The starting design was an antibody Fv that sat across helices and loops of an MI domain-containing protein from Mesangiospermae. All structures and effects on binding described here were predicted by computation, and none was measured.

Target sequence: MNGKMAGIMFESVLSSLEDAVNDAPKAPEFLGRIFAKVVMEDMAPLRDIGRLLCEGGEEPGCLRESGLAADVLGNIFETIKLERGDTVLDEIRASSNLPLQDFRPLHPIKSKLDAFF

Starting design: VH: EVQLQESGPSLVKPSQTLSLTCSVTGDSNSRGVWSWIRKFPGNKLEYMGYIYGRDKTEYHPSLKSRISITRDTSKNQHYLQLSSVTTEDTATYYCANPYRPYWGEGTLVTVSA VL: DIVLTQSPATLSVTPGDSVSLSCRASQSISDYLHWYQQKSHESPRLLIKYASTLLSGIPSRFSGSGSGTDFTLSINSVETEDFGMYFCQQAKDNPITFGGGTKLEIK

Predicted starting complex, target first:
């Protein structure tokens, strides 16, 4: 699967994520594991995955408002930490230029990203 | 330009139901997280509740038995109903989406016999 | 409910003064504290999210600090457009709660 086709598939999956969690509450965990693998294998930089999450959803930004963008990103971090350790995670985070505060919902909606602040 | 407009009665009698509508224009999306907040005389703010996702709601516990927040995405409208009002419910009522951010101008509702 | 106590209730200053507004939480809320400004006849405006993150378009003279239970909003060199009400709001747990507010007024 080439990078353009993978990006289209990721956008499609993210556009349905808000509905998918009603039937599959672990969908953010599974997506986080998939995206972590993509990052760890250098198939796409974390920055690009982060952009897809921030702009994703049924409409742009919906995943960020609902806390799902933060939850997927937190699962990415947790997976990288568990598989490659803190040093590798810190290097990937530092190089990503992601504004992590922008992933945080303003409401009391918990996510896996909470552990990384 | 995006406009949020609260509408409804400015005067409500005790024991009646207060019903307010928040209309969103210039933004096609009534999804996301939408909130109702009120300001009492004396500049006290209360976060009444919010609606998010597939119409999930969180309400202030002191209002839980009396409050309903709903929306109609086909009309780009959100609704607040507060039943069994008393004079203590006299306040300026705001609808808001703090993410974009958008705030309505607020509407003063007086509860008086 | 998490109670937020703001002090002072009123702060009278001359433009150019630097000020600090206090917000204390009844229990630890980590950094889950937002600051709002509300001028007369206006809707509230979010200034700072998560204790210290300044929103885009907010002047750099505003800053926030604190974690746990004690939080501070600082305004370096108050300008005339800064007068009005300031509220802290916690987002740690439902229900979301506000502080009682601090009125910043001209001396």
């Amino acid at each position: 699967m080439n990078g353009k086709m993978a990006g289209i598939m990721f956008e499609s999956v993210l556009s349905s994520l808000e509905d998918a969690v009603n039937d599959a509450p672990k969908a953010p965990e599974f997506l986080g594991r998939i995206f972590a693998k993509v990052v760890m294998e250098d198939m796409a930089p974390l920055r690009d995955i982060g952009r897809l999450l921030c702009e994703g959803g049924e409409e742009p930004g919906c995943l960020r408002e609902s806390g799902l963008a933060a939850d997927v990103l937190g699962n990415i971090f947790e997976t990288i930490k568990l598989e490659r350790g803190d040093t590798v995670l810190d290097e990937i985070r530092a190089s990503s230029n992601l504004p992590l505060q922008d992933f945080r919902p303003l409401h009391p909606i918990k996510s896996k990203l909470d552990a990384f602040f | 330009e995006v406009q949020l407009q609260e509408s409804g009665p400015s005067l409500v009698k005790p024991s009646q139901t207060l019903s307010l509508t928040c209309s969103v224009t210039g933004d096609s999306n009534s999804r996301g997280v939408w909130s109702w907040i009120r300001k009492f005389p004396g500049n006290k703010l209360e976060y009444m509740g919010y609606i998010y996702g597939r119409d999930k709601t969180e309400y202030h516990p002191s209002l839980k038995s009396r409050i309903s927040i709903t929306r109609d995405t086909s009309k780009n409208q959100h609704y607040l109903q507060l039943s069994s009002v008393t004079t203590e419910d006299t306040a300026t009522y705001y609808c808001a989406n703090p993410y974009r951010p958008y705030w309505g101008e607020g509407t003063l509702v007086t509860v008086s016999a | 409910d998490i109670v937020l106590t703001q002090s002072p209730a009123t702060l009278s200053v001359t433009p150019g003064d630097s000020v600090s507004l206090s917000c204390r939480a009844s229990q630890s809320i980590s950094d889950y504290l937002h600051w709002y400004q509300q001028k007369s006849h206006e809707s509230p405006r979010l200034l700072i999210k998560y204790a210290s993150t300044l929103l885009s378009g907010i002047p750099s003279r505003f800053s926030g600090s604190g974690s746990g239970t004690d939080f501070t909003l600082s305004i370096n060199s108050v300008e005339t457009e800064d007068f009005g009400m300031y509220f802290c709001q916690q987002a740690k747990d439902n229900p979301i709660t506000f502080g009682g507010g601090t009125k910043l007024e001209i001396k």

Numbering runs sequentially along each chain. Binder residues are marked HC (heavy chain) or LC (light chain), and unmarked residues belong to the target. Both chains gathered around the loop carrying Leu106, His107 and Pro108. The HC loops also met acidic Glu58, Glu59 and Glu65, while LC Asp31 formed a salt bridge with Arg104.

## Design 1

The starting design served as the first template and received HC R31G and LC I96F. HC Arg31 had formed a salt bridge with Glu58, and LC Ile96 had rested against His107 and Pro108. Predicted affinity decreased sharply, and the edits were dropped. The glycine hydrogen-bonded to Glu58 through its backbone, while the phenylalanine kept only Pro108, suggesting that its ring fitted poorly beside His107.

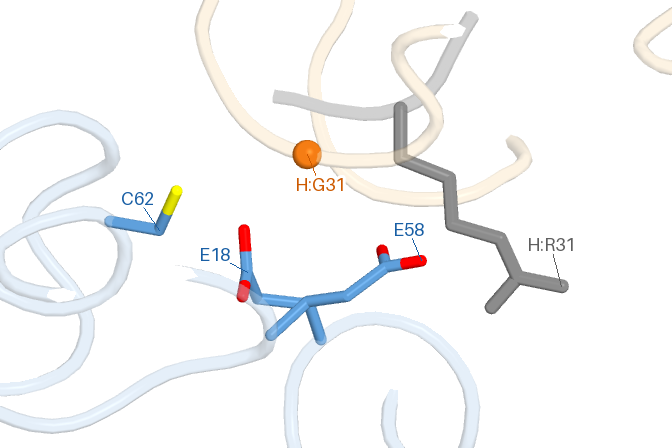
HC R31G near Glu18, Glu58 and Cys62, with the old side chain in gray, the new in orange and target residues in blue. The close-ups each come from a single predicted structure, whose polar contacts are dashed; the text goes by what most predictions agree on, which may be fewer bonds.

## Design 2

HC S28Y/G32R replaced residues that had only grazed Glu59 and Glu65, respectively. Predicted affinity was essentially unchanged, so the template stood. HC Arg32 formed salt bridges with both glutamates, but HC Arg100 lost its own to Glu65. One arginine may largely have taken over from the other.

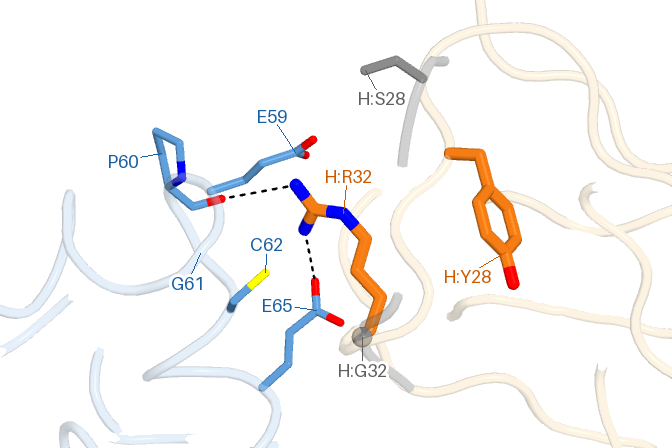
HC S28Y/G32R beside Glu59, Pro60, Cys62 and Glu65.

## Design 3

HC R31G/P98S removed the arginine paired with Glu58 and a proline lying against Leu106 and His107. The pair was predicted to boost binding, and this design became the template. HC Ser98 settled against Glu65, HC Pro101 reached Leu106, and HC Ser30 hydrogen-bonded to Glu58. More flexible residues may have let the loops reseat, although neither edit was tested alone.

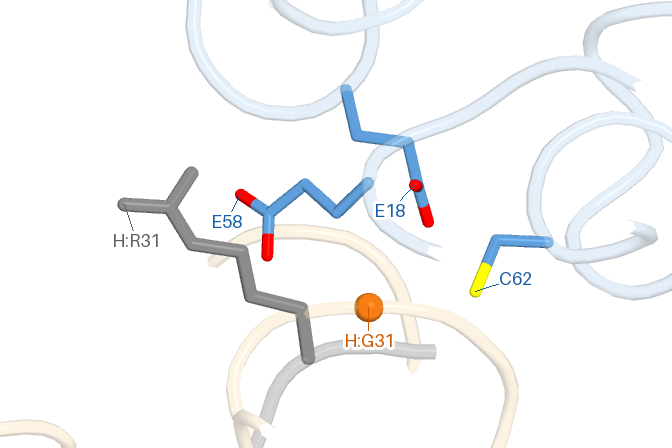
HC R31G with Glu18, Glu58 and Cys62.

## Design 4

HC Y50Q/Y52Q was combined with LC D31W/I96Y. Both HC tyrosines had touched Ile109, with HC Tyr50 also meeting His107; LC Asp31 had paired with Arg104, and LC Ile96 had contacted His107 and Pro108. The set was predicted to diminish binding greatly and was discarded. No reliable placement of the binder emerged, so the cost of losing aromatic packing and a salt bridge together could only be surmised.

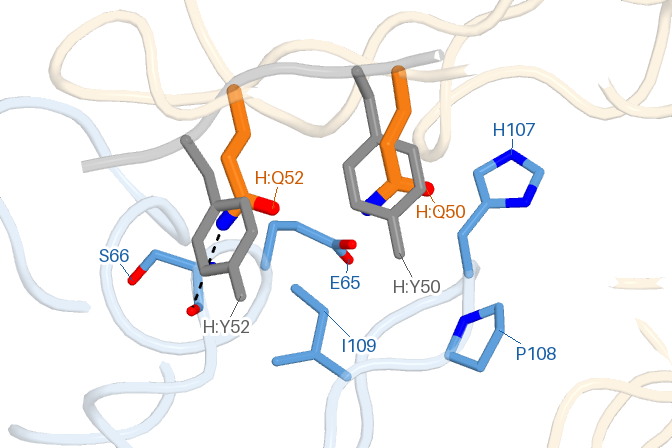
HC Y50Q/Y52Q with His107, Pro108 and Ile109.

## Design 5

This design carried HC G31N/W34S/R100Y and LC Y32K. HC Gly31 had brushed Glu18, Glu58 and Cys62, LC Tyr32 had brushed Arg104, and the other two had lacked stable target contacts. Predicted affinity held about level, and the template was retained. HC Asn31 met Cys62 and LC Lys32 paired with Asp114, but loss of the hydrogen bond from HC Ser30 to Glu58 may have offset these gains.

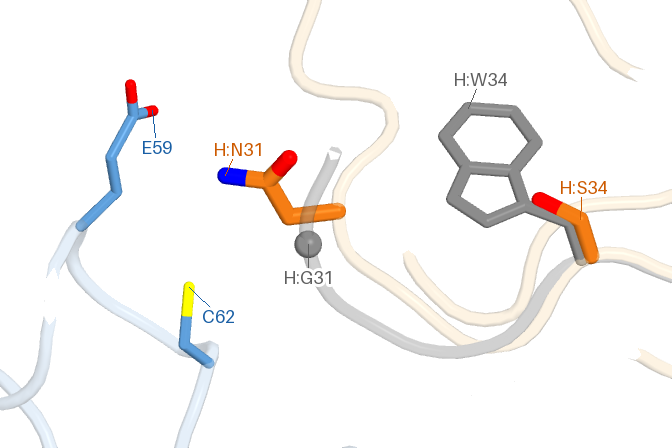
HC G31N/W34S, shown with Glu59 and Cys62.

## Design 6

HC G31R/P101V restored arginine where glycine had lightly touched Glu18, Glu58 and Cys62, and replaced the proline on Leu106. Predicted affinity decreased, and neither edit was kept. HC Arg31 formed salt bridges with Asp19 and Glu58, yet HC Val101 scarcely reached Leu106 and HC Ser30 lost its bond to Glu58. The new charge pairs apparently did not make up for these losses.

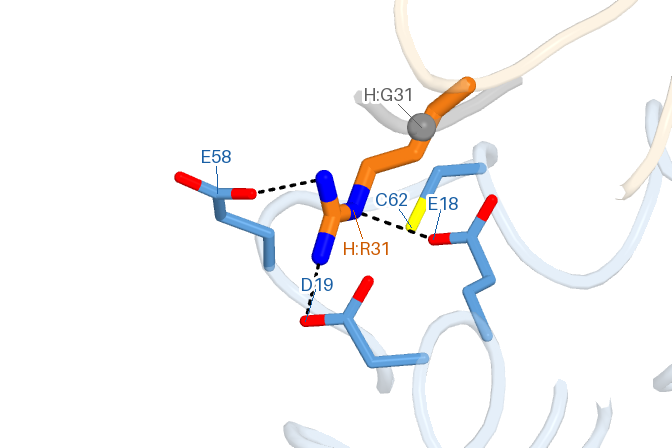
HC G31R among Glu18, Asp19, Glu58 and Cys62.

## Design 7

HC D27N/Y52W accompanied LC Y50D/I96Q. HC Asp27 had lacked a steady partner, HC Tyr52 had touched Ile109, LC Tyr50 had engaged Arg104 and Pro105, and LC Ile96 had met His107 and Pro108. The edits left predicted binding much as it was and were not adopted. HC Trp52 kept Ile109 and added Ser66, LC Asp50 paired with Arg104, and LC Gln96 hydrogen-bonded to His107, plausibly an even exchange of interactions.

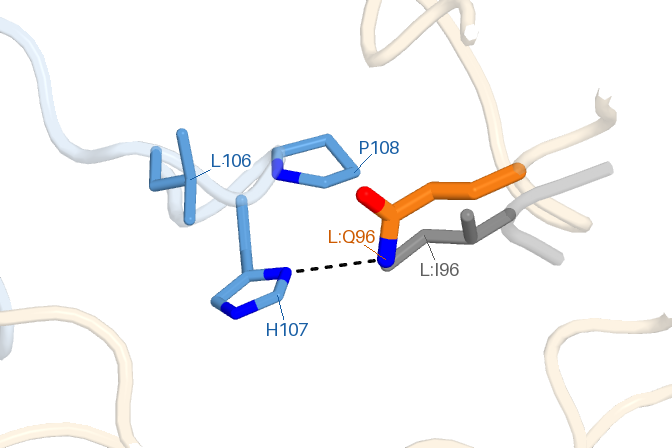
LC I96Q beside Leu106, His107 and Pro108.

## Design 8

HC D27R was joined by LC K92M/N94L/I96H. The aspartate had made no lasting contact, LC Lys92 and LC Asn94 had skimmed Pro108, and LC Ile96 had packed against His107 and Pro108. A large decrease in predicted affinity ruled the set out. Although HC Arg27 paired with Glu65, all three LC positions loosened or lost their contacts, and HC Pro101 and LC Lys49 left Leu106. A weaker hold on that loop was the likely cause.

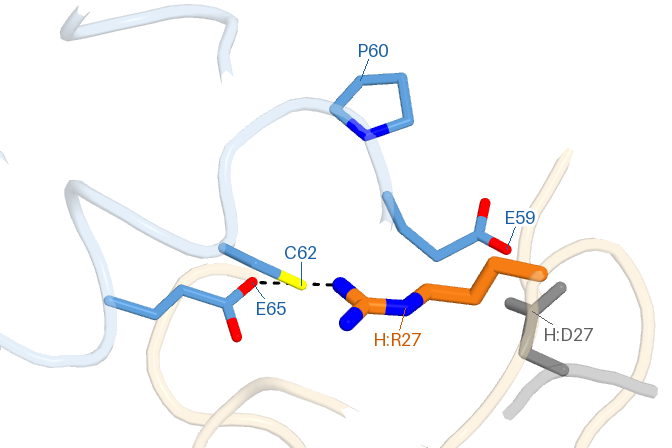
HC D27R near Glu59, Pro60, Cys62 and Glu65.

## Design 9

HC G31N/V33I enlarged the glycine bordering Glu18, Glu58 and Cys62 and the valine touching His107. These edits were predicted to diminish binding and were set aside. HC Ile33 still met His107 and HC Asn31 made only glancing contacts, while HC Ser30 lost Glu58 and HC Ser98 lost Glu65. The added bulk may have displaced neighboring residues.

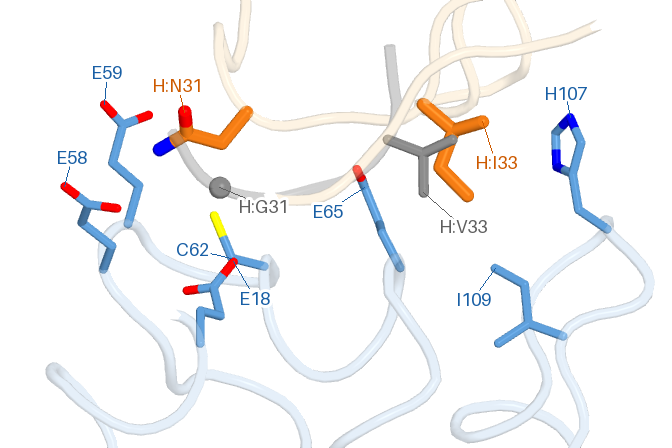
HC G31N/V33I with Glu58, Glu59, Cys62, Glu65 and His107.

## Design 10

HC G31N/G53Y/S98D was paired with LC Y32K. HC Ser98 had rested on Glu65; the others had made faint contacts, HC Gly31 around Glu58, HC Gly53 with Asn22 and LC Tyr32 with Arg104. Predicted affinity increased, and all four edits entered the template. HC Tyr53 lay against Val21, Ser66 and Leu68, HC Asn31 hydrogen-bonded to Asp19 and Asn22, and HC Asp98 bonded to His107. LC Lys32 had no steady partner. Covering a largely nonpolar helical patch with an aromatic ring plausibly helped, though its share was not isolated.

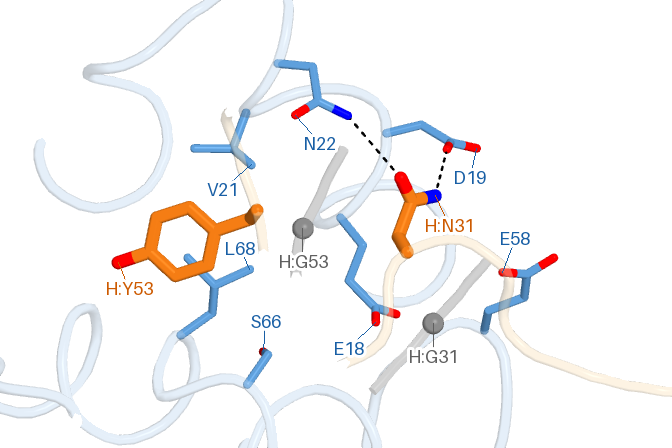
HC G31N/G53Y with Asp19, Val21, Asn22, Ser66 and Leu68.

## Design 11

HC N31G/D98S reversed two of those edits, removing an asparagine that had engaged Glu18, Asp19 and Asn22 and an aspartate on Leu106 and His107. The reversal was predicted to boost binding and gave the new template. The backbones of HC Gly31 and HC Gly32 hydrogen-bonded to Glu58 and Glu18, respectively, and HC Ser98 returned to Glu65. Close backbone approach and one fewer negative charge probably suited this acidic surface. The advance over design 3 thus rested on HC G53Y, LC Y32K or both.

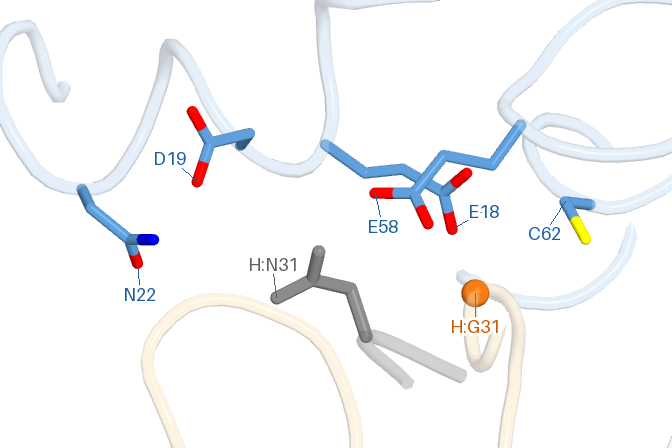
HC N31G near Glu18, Asp19, Asn22 and Glu58.

## Design 12

HC Y52V/P101V put valines in place of the tyrosine on Ile109 and the proline on Leu106. Predicted affinity decreased, leaving the template unchanged. HC Val52 hardly reached Ile109, and HC Val101 had no stable contact. Reduced cover of these two hydrophobic target residues was the likely reason.

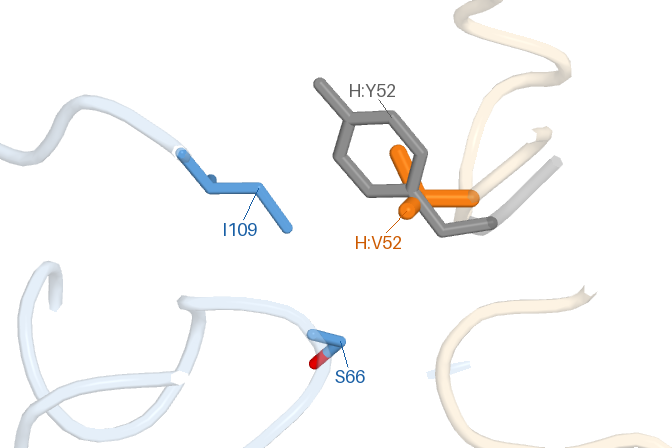
HC Y52V beside Ser66 and Ile109.

## Design 13

HC G32Y/Y52M changed the glycine whose backbone had bonded to Glu18 and the tyrosine on Ile109. The pair was predicted to diminish binding markedly and was not retained. HC Tyr32 met Glu65 without keeping the Glu18 bond, and HC Met52 only grazed Ile109. HC Tyr47 also lost its packing on His107, as did HC Tyr50 on Ile109, suggesting that the disturbance spread beyond the edited sites.

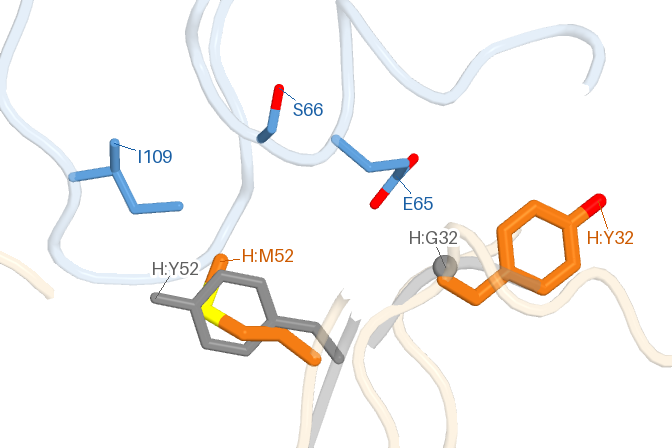
HC G32Y/Y52M with Glu65, Ser66 and Ile109.

## Design 14

HC Y53L and LC Y50K replaced two tyrosines, the first on Val21, Ser66 and Leu68, the second lying along Arg104 and bonded to the Pro105 backbone. Predicted affinity decreased steeply, and the template stayed. HC Leu53 no longer reached Val21. LC Lys50 found backbone hydrogen bonds, but both it and LC Lys32 now placed positive charge near Arg104. Repulsion and lost packing may both have contributed.

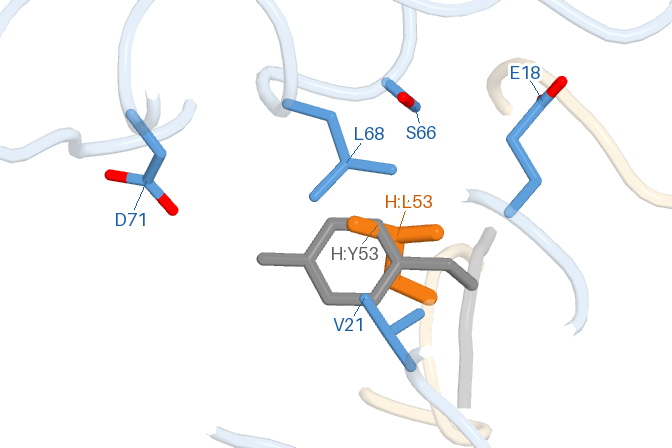
HC Y53L near Val21, Ser66 and Leu68.

## Design 15

HC S30P/R54Q/Y99F/P101V altered a serine grazing Glu58, an arginine on Val21 and Pro25, a tyrosine across Glu59, Gly61 and Cys62, and the proline on Leu106. Together the edits were predicted to diminish binding, and none was kept. HC Gln54 gained hydrogen bonds but left Pro25, HC Phe99 lost Gly61, and HC Val101 lost Leu106. Several small packing losses probably added up.

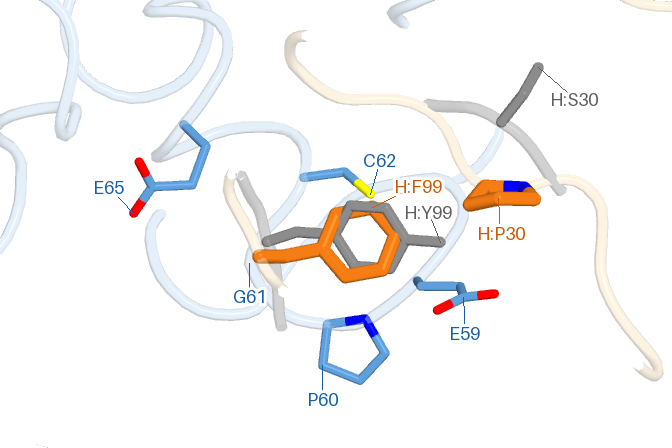
HC S30P/Y99F with Glu59, Gly61 and Cys62.

## Design 16

HC G31N/Y53G/R100Y came with LC K32R. HC Gly31 had bonded to Glu58, HC Tyr53 had covered Val21, Ser66 and Leu68, HC Arg100 had skimmed Glu59, and LC Lys32 had lacked a partner. Predicted affinity decreased greatly, and the edits were rejected. HC Gly53 left the helical patch nearly bare, HC Asn31 met Cys62, and the backbone bonds to Glu18 and Glu58 disappeared. LC Arg32 paired with Asp114 but lay near Arg104. The missing ring and backbone bonds offered the likeliest explanation.

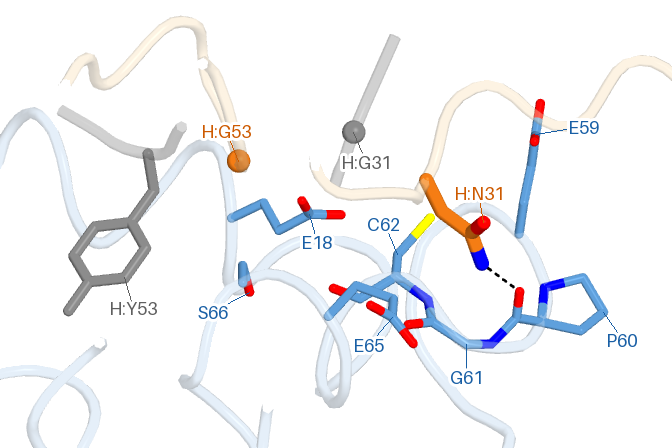
HC G31N/Y53G with Glu18, Cys62 and Ser66.

## What the predictions favored

Design 11 was the best overall, with predicted affinity far above that of the starting design. It carried HC R31G/G53Y/P98S and LC Y32K.

Final design: VH: EVQLQESGPSLVKPSQTLSLTCSVTGDSNSGGVWSWIRKFPGNKLEYMGYIYYRDKTEYHPSLKSRISITRDTSKNQHYLQLSSVTTEDTATYYCANSYRPYWGEGTLVTVSA VL: DIVLTQSPATLSVTPGDSVSLSCRASQSISDKLHWYQQKSHESPRLLIKYASTLLSGIPSRFSGSGSGTDFTLSINSVETEDFGMYFCQQAKDNPITFGGGTKLEIK

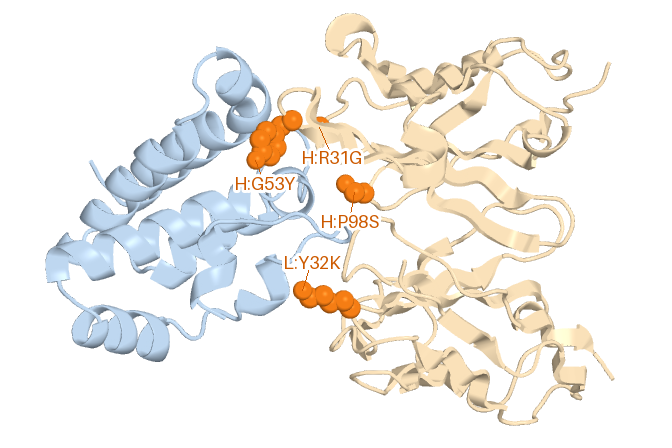
The final complex, with the target in pale blue, the binder in pale orange and side chains differing from the start as orange spheres.

The predictions favored a close hold on the loop from Arg104 to Ile109. HC Val33, HC Ser35, HC Tyr47 and HC Tyr50 surrounded His107 with packing and hydrogen bonds, while HC Pro101, LC His34, LC Leu46 and LC Lys49 enclosed Leu106. Ile109 appeared to want an aromatic residue at HC 52, and Arg104 was suited by LC Asp31 together with tyrosine or aspartate at LC 50. Isoleucine fitted at LC 96, where glutamine also seemed tolerated.

Beyond that loop, they favored tyrosine at HC 53 across Val21, Ser66 and Leu68, and small, uncharged residues facing the acidic surface: glycines at HC 31 and HC 32 and serine at HC 98. HC Asn29 and HC Tyr99 completed the contact around Glu59.

Predicted affinity decreased in every design with a ring at LC 96, valine at HC 101 or a nonaromatic residue at HC 52, and in the one with lysine at LC 50. These edits always came with others, so their individual costs remained inferences. Added salt bridges never brought a clear predicted gain, and the predictions argued against giving up packing to obtain them.